# A nanobody against a nucleotidyl transferase domain protein, one mutant at a time

The target is a polymerase nucleotidyl transferase domain-containing protein from Gammaproteobacteria.

Target sequence: MADTSPIRDSSGNAILLPSLAEVERMLRRNLWSKRKYTILAAHVVGSVAKGTATPDSDIDIALVIPKVRGKSSLKVTEGYHSRFSFDHQMPHFHGRRIDIQFFYEESRVLDTYSKLPLQGES

Starting nanobody (VHH), numbered sequentially along the chain: QVQLVESGGGVVQAGGSLRLSCAASGSDFSRKHYAWYRQAPGNVRRLVAAIPGFFSDGNYEDSVRGRFTISRDNAENTVSLQMNSLKPEDTAIYYCNVLPDGGDDDGDDDSWGQGTQVTVSS

The two are predicted to dock like this:
């Protein structure tokens, strides 16, 4: 049975998480989501998933996509992040920056992360 | 293929510290994912810590969190594992690994070093 208690940061504040649909909207707004990439799965990773988030922590989202010919998943992530600068920042959700990383189904890198499923697909 | 050489193992008293180093050769060091694994006698090789390529801090097994720190030095092409507050149960052969990310470029290696022995005496 899933625990319905809110995830909290180190100050005890609830951490509000985006839905998959909200993440997809963030991708579309940055012109990246016109991609050929299908989102096969989505996870919360990083300090939020580990239970070590602080008030300043990002929400890290891992998106599983089909393999892109000739590119590592790091190169795909690099391509997404290269769209942002001081003047065009990453998306935010309720005051927290959303950092998106891309992974392939075959990756053993994602296996090394603590993960929570992303909710709200209904 | 990436070649990996571990060093820094040895015998240390409980409560002590050791720093393991992994020298990596090959292309694209900064775009590869590295991990340390360990294997105690009679056990399977288990993840200790991982440091993915571009954006993440290290990820850690629960039993070492707060005591061990994985880091990389892109200028020296090395990955390190700082081990503090060592316990006898940390006794194992420690291996450096390049984690495959599932892509089809030259960054998708599953390479291992020969290992370095760490022995923690009580």
């Amino acid at each position: 049975m899933a625990d319905t208690s809110p995830i909290r940061d180190s100050s005890g504040n609830a951490i509000l998480l985006p839905s998959l649909a909200e993440v997809e909207r963030m991708l579309r707004r940055n012109l990246w989501s016109k991609r050929k990439y299908t989102i096969l799965a989505a996870h919360v990773v990083g300090s939020v998933a580990k239970g070590t988030a602080t008030p300043d922590s990002d929400i890290d989202i891992a998106l599983v996509i089909p393999k892109v010919r000739g590119k590592s998943s790091l190169k795909v992530t690099e391509g997404y992040h290269s769209r942002f600068s001081f003047d065009h920042q990453m998306p935010h959700f309720h005051g927290r920056r959303i950092d998106i990383q891309f992974f392939y189904e075959e990756s053993r890198v994602l296996d090394t992360y603590s993960k929570l499923p992303l909710q709200g697909e209904s | 293929q990436v070649q990996l050489v571990e060093s820094g193992g040895g015998v240390v008293q409980a409560g002590g510290s050791l720093r393991l180093s992994c020298a990596a050769s090959g292309s694209d060091f900064s775009r590869k994912h590295y991990a340390w694994y360990r294997q105690a006698p009679g056990n399977v090789r288990r993840l200790v810590a991982a440091i993915p390529g571009f954006f993440s801090d290290g990820n850690y097994e629960d039993s070492v969190r707060g005591r061990f720190t994985i880091s990389r030095d892109n200028a020296e092409n090395t990955v390190s594992l700082q081990m503090n507050s060592l316990k006898p149960e940390d006794t194992a052969i420690y291996y450096c690994n390049v984690l495959p990310d599932g892509g089809d470029d030259d960054g998708d290696d599953d390479s291992w070093g020969q290992g370095t022995q760490v022995t923690v005496s009580s």

No laboratory affinity measurements stand behind what follows; structures and binding outcomes alike are computed predictions.

## 1. P100S

The first mutant carries one substitution in CDR3, P100S. It is predicted to associate with the target about as readily as the working design, which at this point is the starting nanobody and which stays in place. Neither Pro100 nor Ser100 can be assigned a contact, because neither version settles into a well-defined predicted arrangement on the target. The contacts therefore offer no explanation. Swapping a rigid ring for a small polar side chain simply makes no visible difference here.

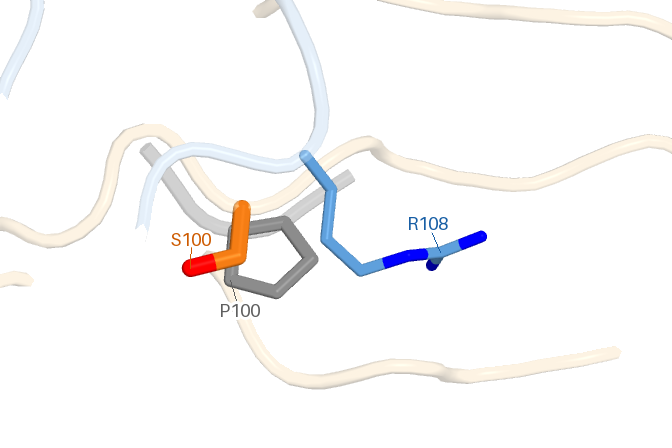
Close-up of P100S, with the old side chain in gray, the new one in orange and the target's Arg108 in blue. Only one of the repeated predictions is pictured each time, with dashes for its possible hydrogen bonds; the description keeps to bonds found in a majority of the models.

## 2. F54L and F55E

This mutant carries two neighboring substitutions in CDR2, F54L and F55E. Its predicted affinity is decreased relative to the working design, so neither change is kept. There is again no dependable placement for Phe54, Phe55 or their replacements, so no contact accounts for the drop. One aromatic becomes a smaller hydrophobic residue and the other becomes an acid, and the pair alone cannot say which change matters.

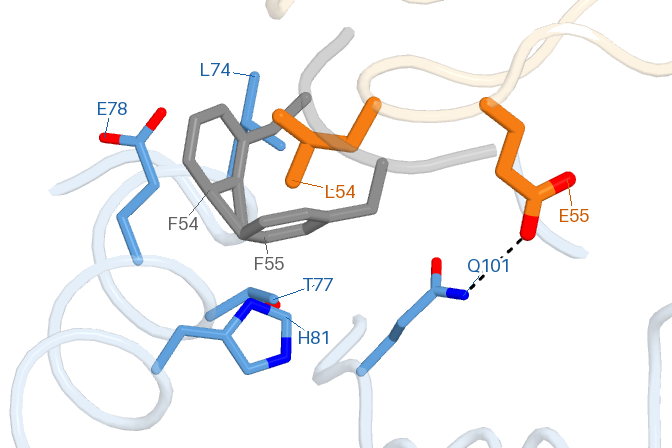
Close-up of F54L and F55E, with the target's Leu74, Thr77, Glu78, His81 and Gln101.

## 3. F55E

This mutant carries F55E alone, in CDR2. It is predicted to bind the target worse than the working design, and Phe55 is retained. The glutamate is thus unfavorable by itself in this background, though that does not clear F54L, which has not been seen alone. Neither side chain has a reliably predicted position, so the contacts are silent on the cause.

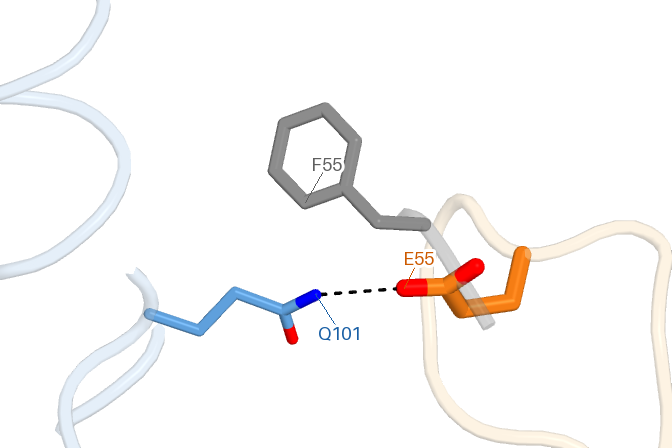
Close-up of F55E, with the old binder laid onto the new pose and the target's Gln101 shown.

## 4. G53V and F54L

This mutant carries two substitutions in CDR2, G53V and F54L. With them, the binder may well bind the target far more avidly, by prediction, and both are carried forward. Where the earlier binder had no definite arrangement, this one does: Val53 sits against the target's Leu74, while Leu54 reaches Leu74, Thr77 and Gln101. A plausible inference is that two compact hydrophobic side chains suit the greasy surface offered by Leu74. The substitutions arrive together, so the gain belongs to the pair.

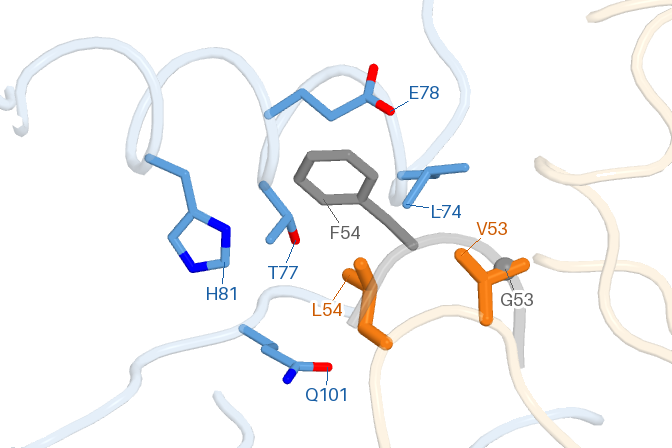
Close-up of G53V and F54L, with the target's Leu74, Thr77, Glu78, His81 and Gln101.

## 5. L54F and P100D

This mutant carries L54F in CDR2 and P100D in CDR3. As modelled, it appears to impair binding to the target severely, and the working design stands. In that design Leu54 touches Leu74, Thr77 and Gln101, while Pro100 lies against Arg108 and shares a backbone-to-backbone hydrogen bond with it. Neither new residue has a definite predicted contact. Perhaps the larger phenylalanine fits less well where leucine sat, but the aspartate changes at the same time and the two effects cannot be separated.

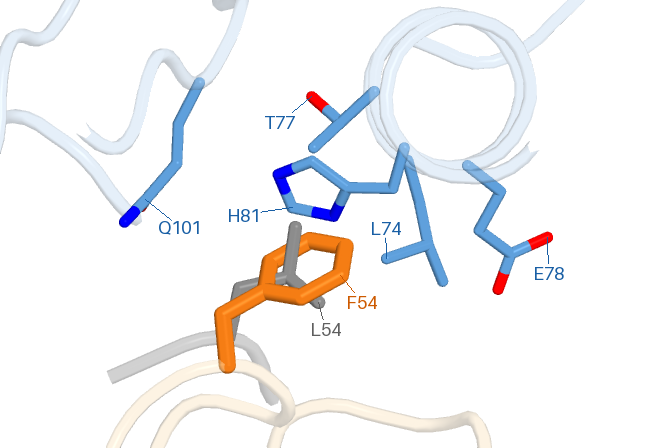
Close-up of L54F, with the target's Leu74, Thr77, Glu78, His81 and Gln101.

## 6. V53M and P100T

This mutant carries V53M in CDR2 and P100T in CDR3. It is predicted to associate far less readily than the working design, which is kept. Val53 had rested against Leu74, and Pro100 had both its side-chain contact and its backbone hydrogen bond at Arg108. With Met53 and Thr100 in place, no interface is predicted clearly enough to read. Methionine is also hydrophobic, so loss of greasy character does not explain the result, and the contacts do not show which substitution is responsible.

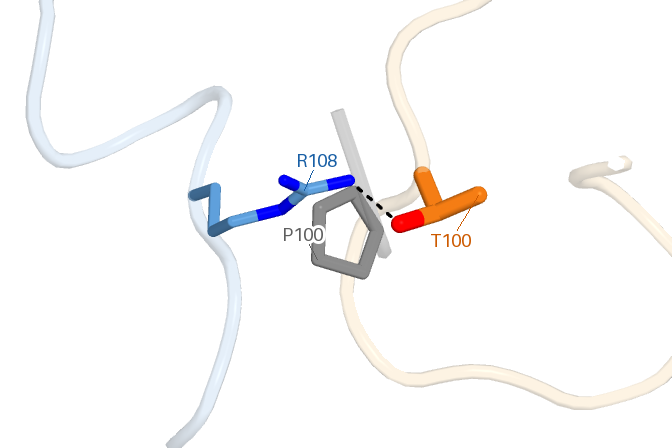
Close-up of P100T, with the target's Arg108.

## 7. D104Y

This mutant carries one substitution in CDR3, D104Y. Its predicted affinity is decreased relative to the working design, and Asp104 is retained. The aspartate lies against Lys67 and Arg69 and hydrogen-bonds to the backbone of Gly70. Tyr104 instead rests on Gly70 and Lys71. Nearby, Asp101 and Asp105 lose their contacts with Ser72, and Asp101 also loses a hydrogen bond to the backbone of Ser73. The likely reason is charge: an acid suits this lysine- and arginine-rich loop, and tyrosine gives that up.

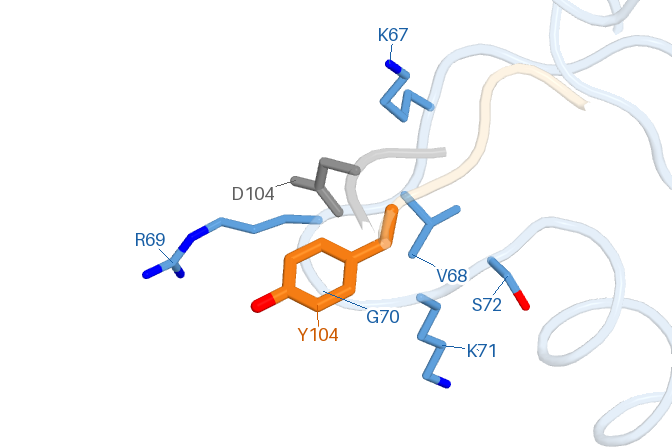
Close-up of D104Y, with the target's loop from Lys67 to Ser72.

## 8. A50Q and F55M

This mutant carries two substitutions in CDR2, A50Q and F55M. It is predicted to bind the target much worse than the working design, so both are dropped. Ala50 is a small residue tucked against Thr112, and Phe55 touches Val45, Gln101 and Tyr113. Neither replacement has a trustworthy predicted position. A longer, polar glutamine may be hard to fit where alanine sat, but F55M could equally be at fault.

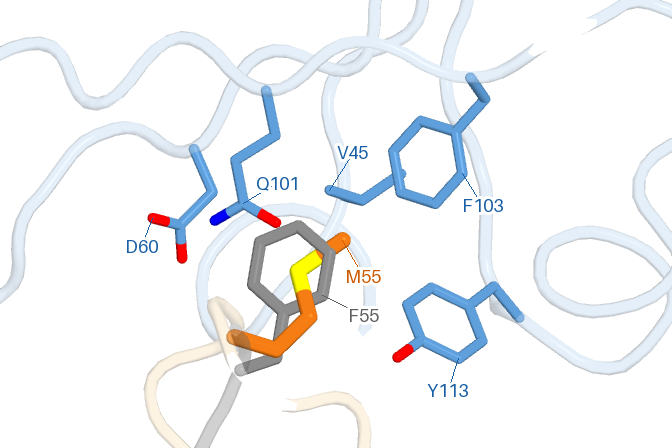
Close-up of F55M, with the target's Val45, Asp60, Gln101, Phe103 and Tyr113.

## 9. L54F and G102W

This mutant carries L54F in CDR2 and G102W in CDR3. With them, the binder may well bind the target far less avidly, by prediction, and the working design is unchanged. Leu54 had its contacts with Leu74, Thr77 and Gln101, and the backbone of Gly102 hydrogen-bonded to Lys67. Both are gone from view, as no clear arrangement is predicted. Tryptophan's bulk may be difficult to house where glycine had no side chain at all. This is the second losing pair to contain L54F, which is suggestive but does not isolate it.

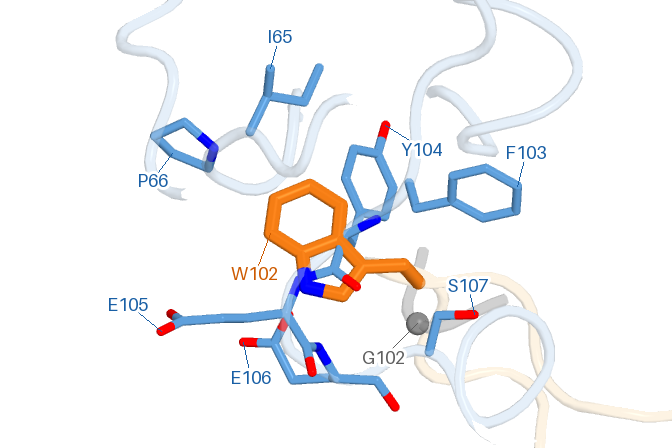
Close-up of G102W, laid onto the earlier design's pose, with the target's Ile65, Pro66 and Phe103 to Ser107.

## 10. P52L and N97Y

This mutant carries P52L in CDR2 and N97Y in CDR3. As modelled, it appears to impair binding to the target, and neither substitution is kept. The direct contacts do not explain this: Leu52 keeps Pro52's contacts with Val109 and Tyr113 and adds Phe103, while Tyr97 preserves Asn97's hydrogen bond to Arg108. The losses lie elsewhere. Asn59 no longer hydrogen-bonds to Lys50, and Asp105 gives up both its contact with Ser72 and its salt bridge with Lys75. Those losses may outweigh the local gain.

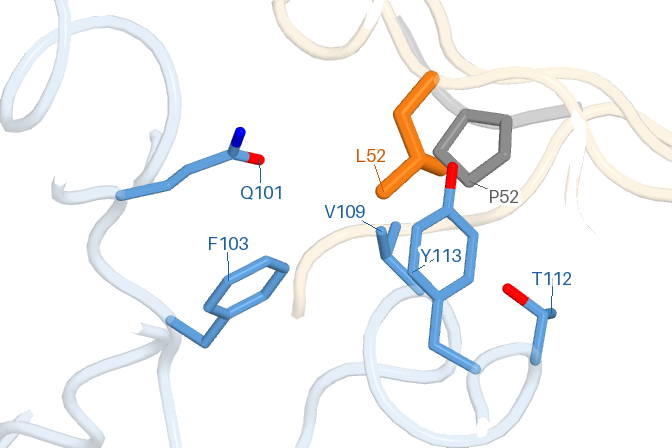
Close-up of P52L, with the target's Gln101, Phe103, Val109, Thr112 and Tyr113.

## 11. N59W

This mutant carries one substitution in CDR2, N59W. It is predicted to associate far less readily than the working design, and Asn59 stays. The asparagine hydrogen-bonds to Lys50 and to the backbone of Thr112, and also lies against Thr112. Trp59 has no definite predicted contact. The probable reason is size and polarity: a large, mostly hydrophobic side chain is a poor substitute for a compact polar one serving two hydrogen bonds.

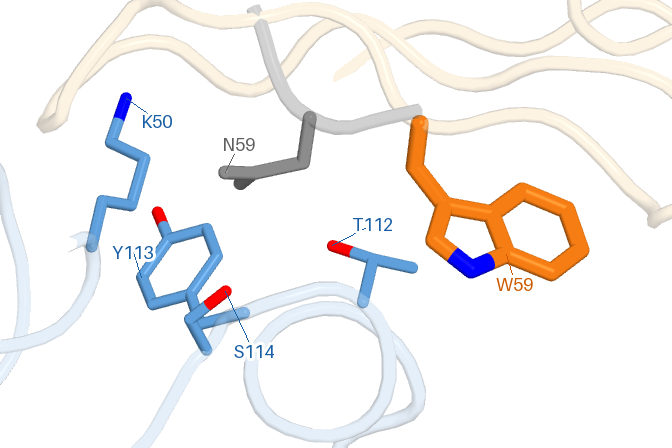
Close-up of N59W, with the target's Lys50, Thr112, Tyr113 and Ser114.

## 12. P100S and D105S

This mutant carries two substitutions in CDR3, P100S and D105S. Its predicted affinity is increased relative to the working design, and both are carried forward. Ser100 keeps the backbone-to-backbone hydrogen bond with Arg108 but not proline's side-chain contact. Ser105 keeps the hydrogen bond to the backbone of Ser72 and newly touches Gly70 and Lys71, but the salt bridge between Asp105 and Lys75 is lost. Asp101 gains a contact with Tyr104, whereas Gly102 loses its backbone hydrogen bond to Lys67. This mixed ledger does not clearly explain the gain, which belongs to the pair.

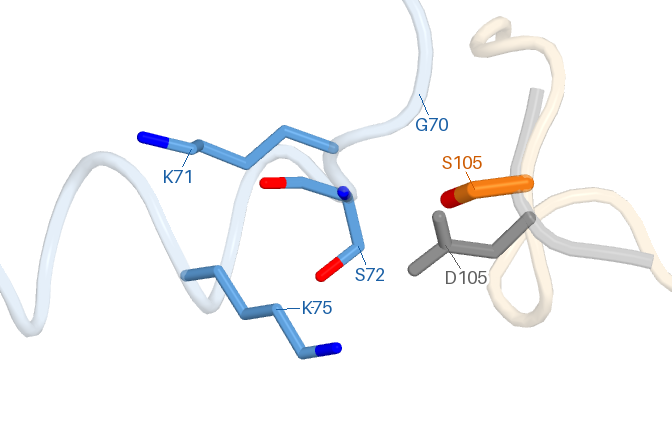
Close-up of D105S, with the target's Gly70, Lys71, Ser72 and Lys75.

## 13. D110S

This mutant carries one substitution late in CDR3, D110S. It is predicted to bind the target worse than the working design, so Asp110 is retained. The aspartate forms a salt bridge with Arg108; Ser110 has no lasting contact with the target. Ser105 also loses its touch on Gly70. The simplest inference is that uncharged serine cannot replace the attraction between an acid and Arg108.

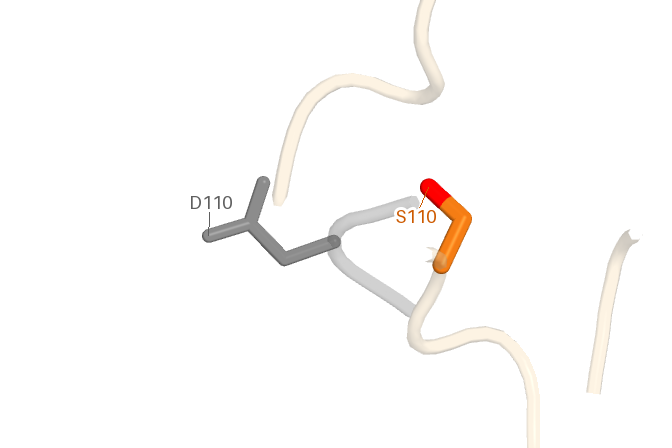
Close-up of D110S, with the old binder laid onto the new pose and no target residue close enough to be drawn.

## 14. F55E

This mutant carries one substitution in CDR2, F55E, now in a background with Val53, Leu54, Ser100 and Ser105. With it, the binder may well bind the target more avidly, by prediction, and Glu55 is carried forward. Phe55 had rested on Tyr113; Glu55 does so too and adds a hydrogen bond, something phenylalanine's side chain cannot offer. Pro52 regains Val109 and Asn59 hydrogen-bonds to Thr112, while Asp57, Gly58 and Asn59 give up their polar links to Lys50. The same substitution was predicted to hurt the starting nanobody, so its value depends on its surroundings.

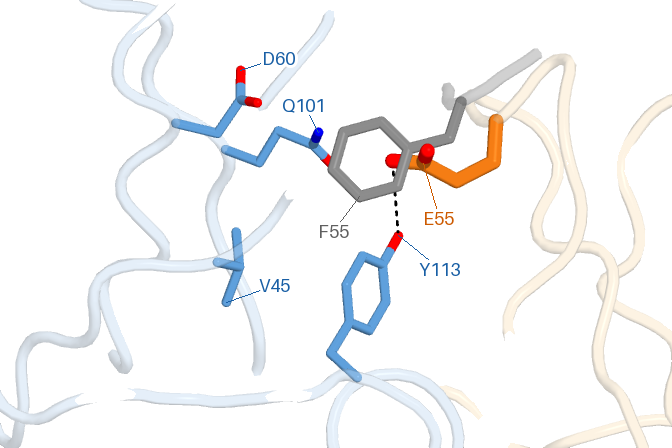
Close-up of F55E, with the target's Val45, Asp60, Gln101 and Tyr113.

## 15. G58E and G103L

This mutant carries G58E in CDR2 and G103L in CDR3. As modelled, it appears to impair binding to the target severely, and both glycines stay. Gly58 was only loosely near Lys50; Glu58 hydrogen-bonds to it, but through its backbone, not its acidic side chain. Leu103 moves onto Lys71 and Ser72. Meanwhile Arg31 loses Leu74, Pro52 loses Val109 and Glu55 loses its contact with Tyr113. A greasy leucine probably gains little from a polar, charged loop, though the pair leaves the blame shared.

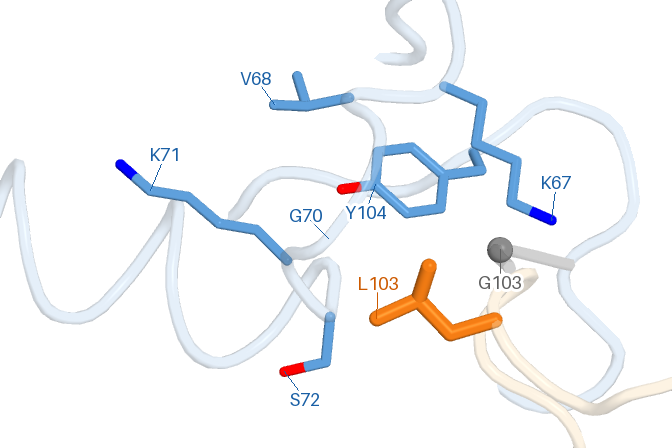
Close-up of G103L, with the target's Lys67, Val68, Gly70, Lys71, Ser72 and Tyr104.

## 16. R31Y and V53I

This mutant carries R31Y in CDR1 and V53I in CDR2. It is predicted to associate far less readily than the working design, which is retained. Tyr31 still rests on Leu74, as Arg31 did, but the salt bridge with Glu78 is gone. Ile53 keeps valine's contact with Leu74. New polar links to Lys50 form through Glu55, Gly58 and Asn59, while Pro52 loses Val109 and Asn59 loses its hydrogen bond to Thr112. Losing the positive charge opposite Glu78 is a reasonable suspect, but V53I is not cleared.

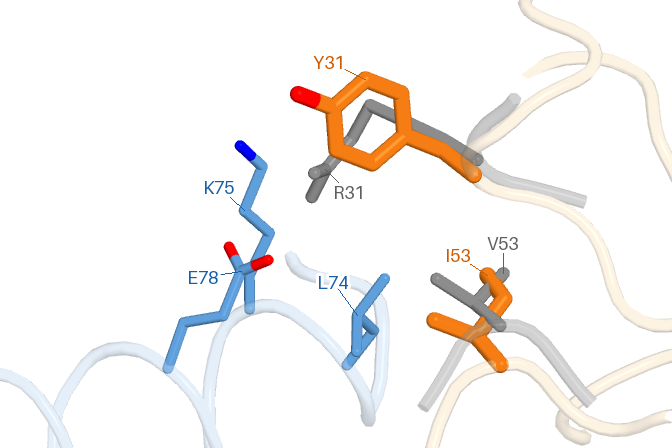
Close-up of R31Y and V53I, with the target's Leu74, Lys75 and Glu78.

## 17. L54E and G102R

This mutant carries L54E in CDR2 and G102R in CDR3. Its predicted affinity is greatly decreased relative to the working design, and neither is kept. Leu54 had covered Leu74 and Thr77; Glu54 only grazes Gln101. Arg102 makes many new contacts, touching Ser73, Leu74 and Phe103 and hydrogen-bonding to Gln101, but the whole binder shifts, and Arg31 and Val53 both leave Leu74. A charged glutamate is presumably a poor partner for that hydrophobic patch, and the arginine's added contacts do not compensate.

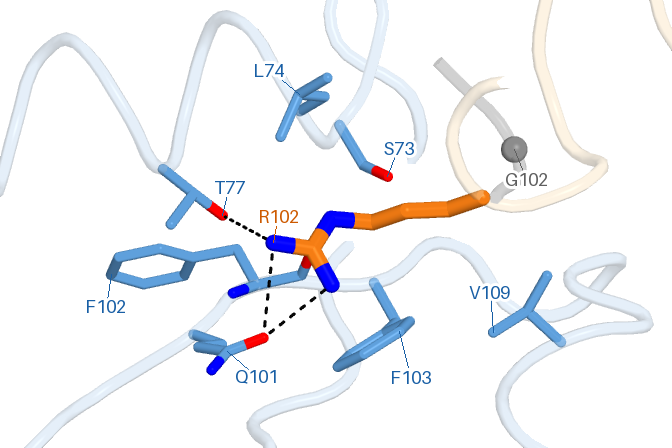
Close-up of G102R, with the old binder laid onto the new pose and the target's Ser73, Leu74, Thr77, Gln101, Phe102, Phe103 and Val109.

## 18. E55F and S105D

This mutant carries E55F in CDR2 and S105D in CDR3, restoring the starting residue at both positions. It is predicted to bind the target much worse than the working design, which stands. Phe55 touches Gly46, Asp60 and Tyr113 but lacks glutamate's hydrogen bond to Tyr113. Asp105 still reaches Lys71, and adds Ser72. Polar links to Lys50 return, while Pro52 loses Val109 and Asn59 loses its hydrogen bond to Thr112. The missing Tyr113 bond probably contributes, but the share due to S105D is unknown.

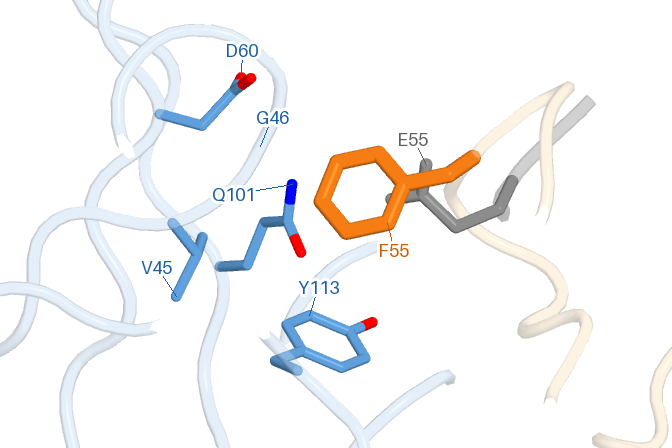
Close-up of E55F, with the target's Val45, Gly46, Asp60, Gln101 and Tyr113.

## The design that stands at the end

The overall best is the F55E mutant of section 14, which differs from the starting nanobody by G53V, F54L, F55E, P100S and D105S. It is predicted to bind far better than the start.

Final nanobody sequence: QVQLVESGGGVVQAGGSLRLSCAASGSDFSRKHYAWYRQAPGNVRRLVAAIPVLESDGNYEDSVRGRFTISRDNAENTVSLQMNSLKPEDTAIYYCNVLSDGGDSDGDDDSWGQGTQVTVSS

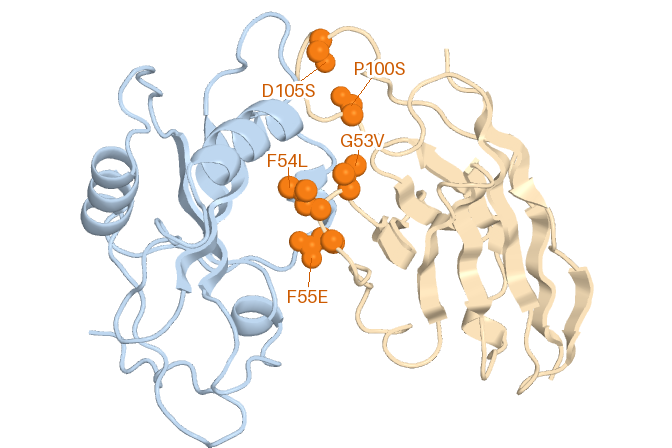
The whole final complex, with the target in pale blue, the binder in pale orange and the side chains that differ from the start as orange spheres.

## What this target wants from a binder

The predictions favor small or medium hydrophobic side chains in CDR2 facing the target's Leu74 and Thr77. Val53 and Leu54 fill that role. Every departure from them scored poorly, but always alongside another substitution, so the preference is well supported rather than proven. Alongside them, Arg31 touches Leu74 and pairs with Glu78, and keeping its positive charge looks prudent.

Around Thr112 and Tyr113, the favored residues are compact or polar: Ala50, Asn59 and, in the final background, Glu55. Tryptophan at 59 is clearly disfavored on its own. Glutamate at 55 is favored only once the rest of the interface is in place, a reminder to retest a failed substitution after its surroundings change.

CDR3 meets a basic stretch of the target, and acids serve it at particular positions. Asp104 near Gly70 and Asp110 against Arg108 each lose predicted binding when replaced singly. More acid is not automatically better, since the pair that turned Asp105 into serine improved the prediction. Ser100 is tolerated and keeps its backbone bond to Arg108. Gly102 and Gly103 are best left alone, as bulky replacements appeared only in losing pairs.

Finally, a longer list of contacts is no guarantee. Arg102 and Leu52 both gained neighbors in mutants predicted to bind worse. The predictions favor substitutions that leave the contacts at Leu74, Val109 and Thr112 undisturbed.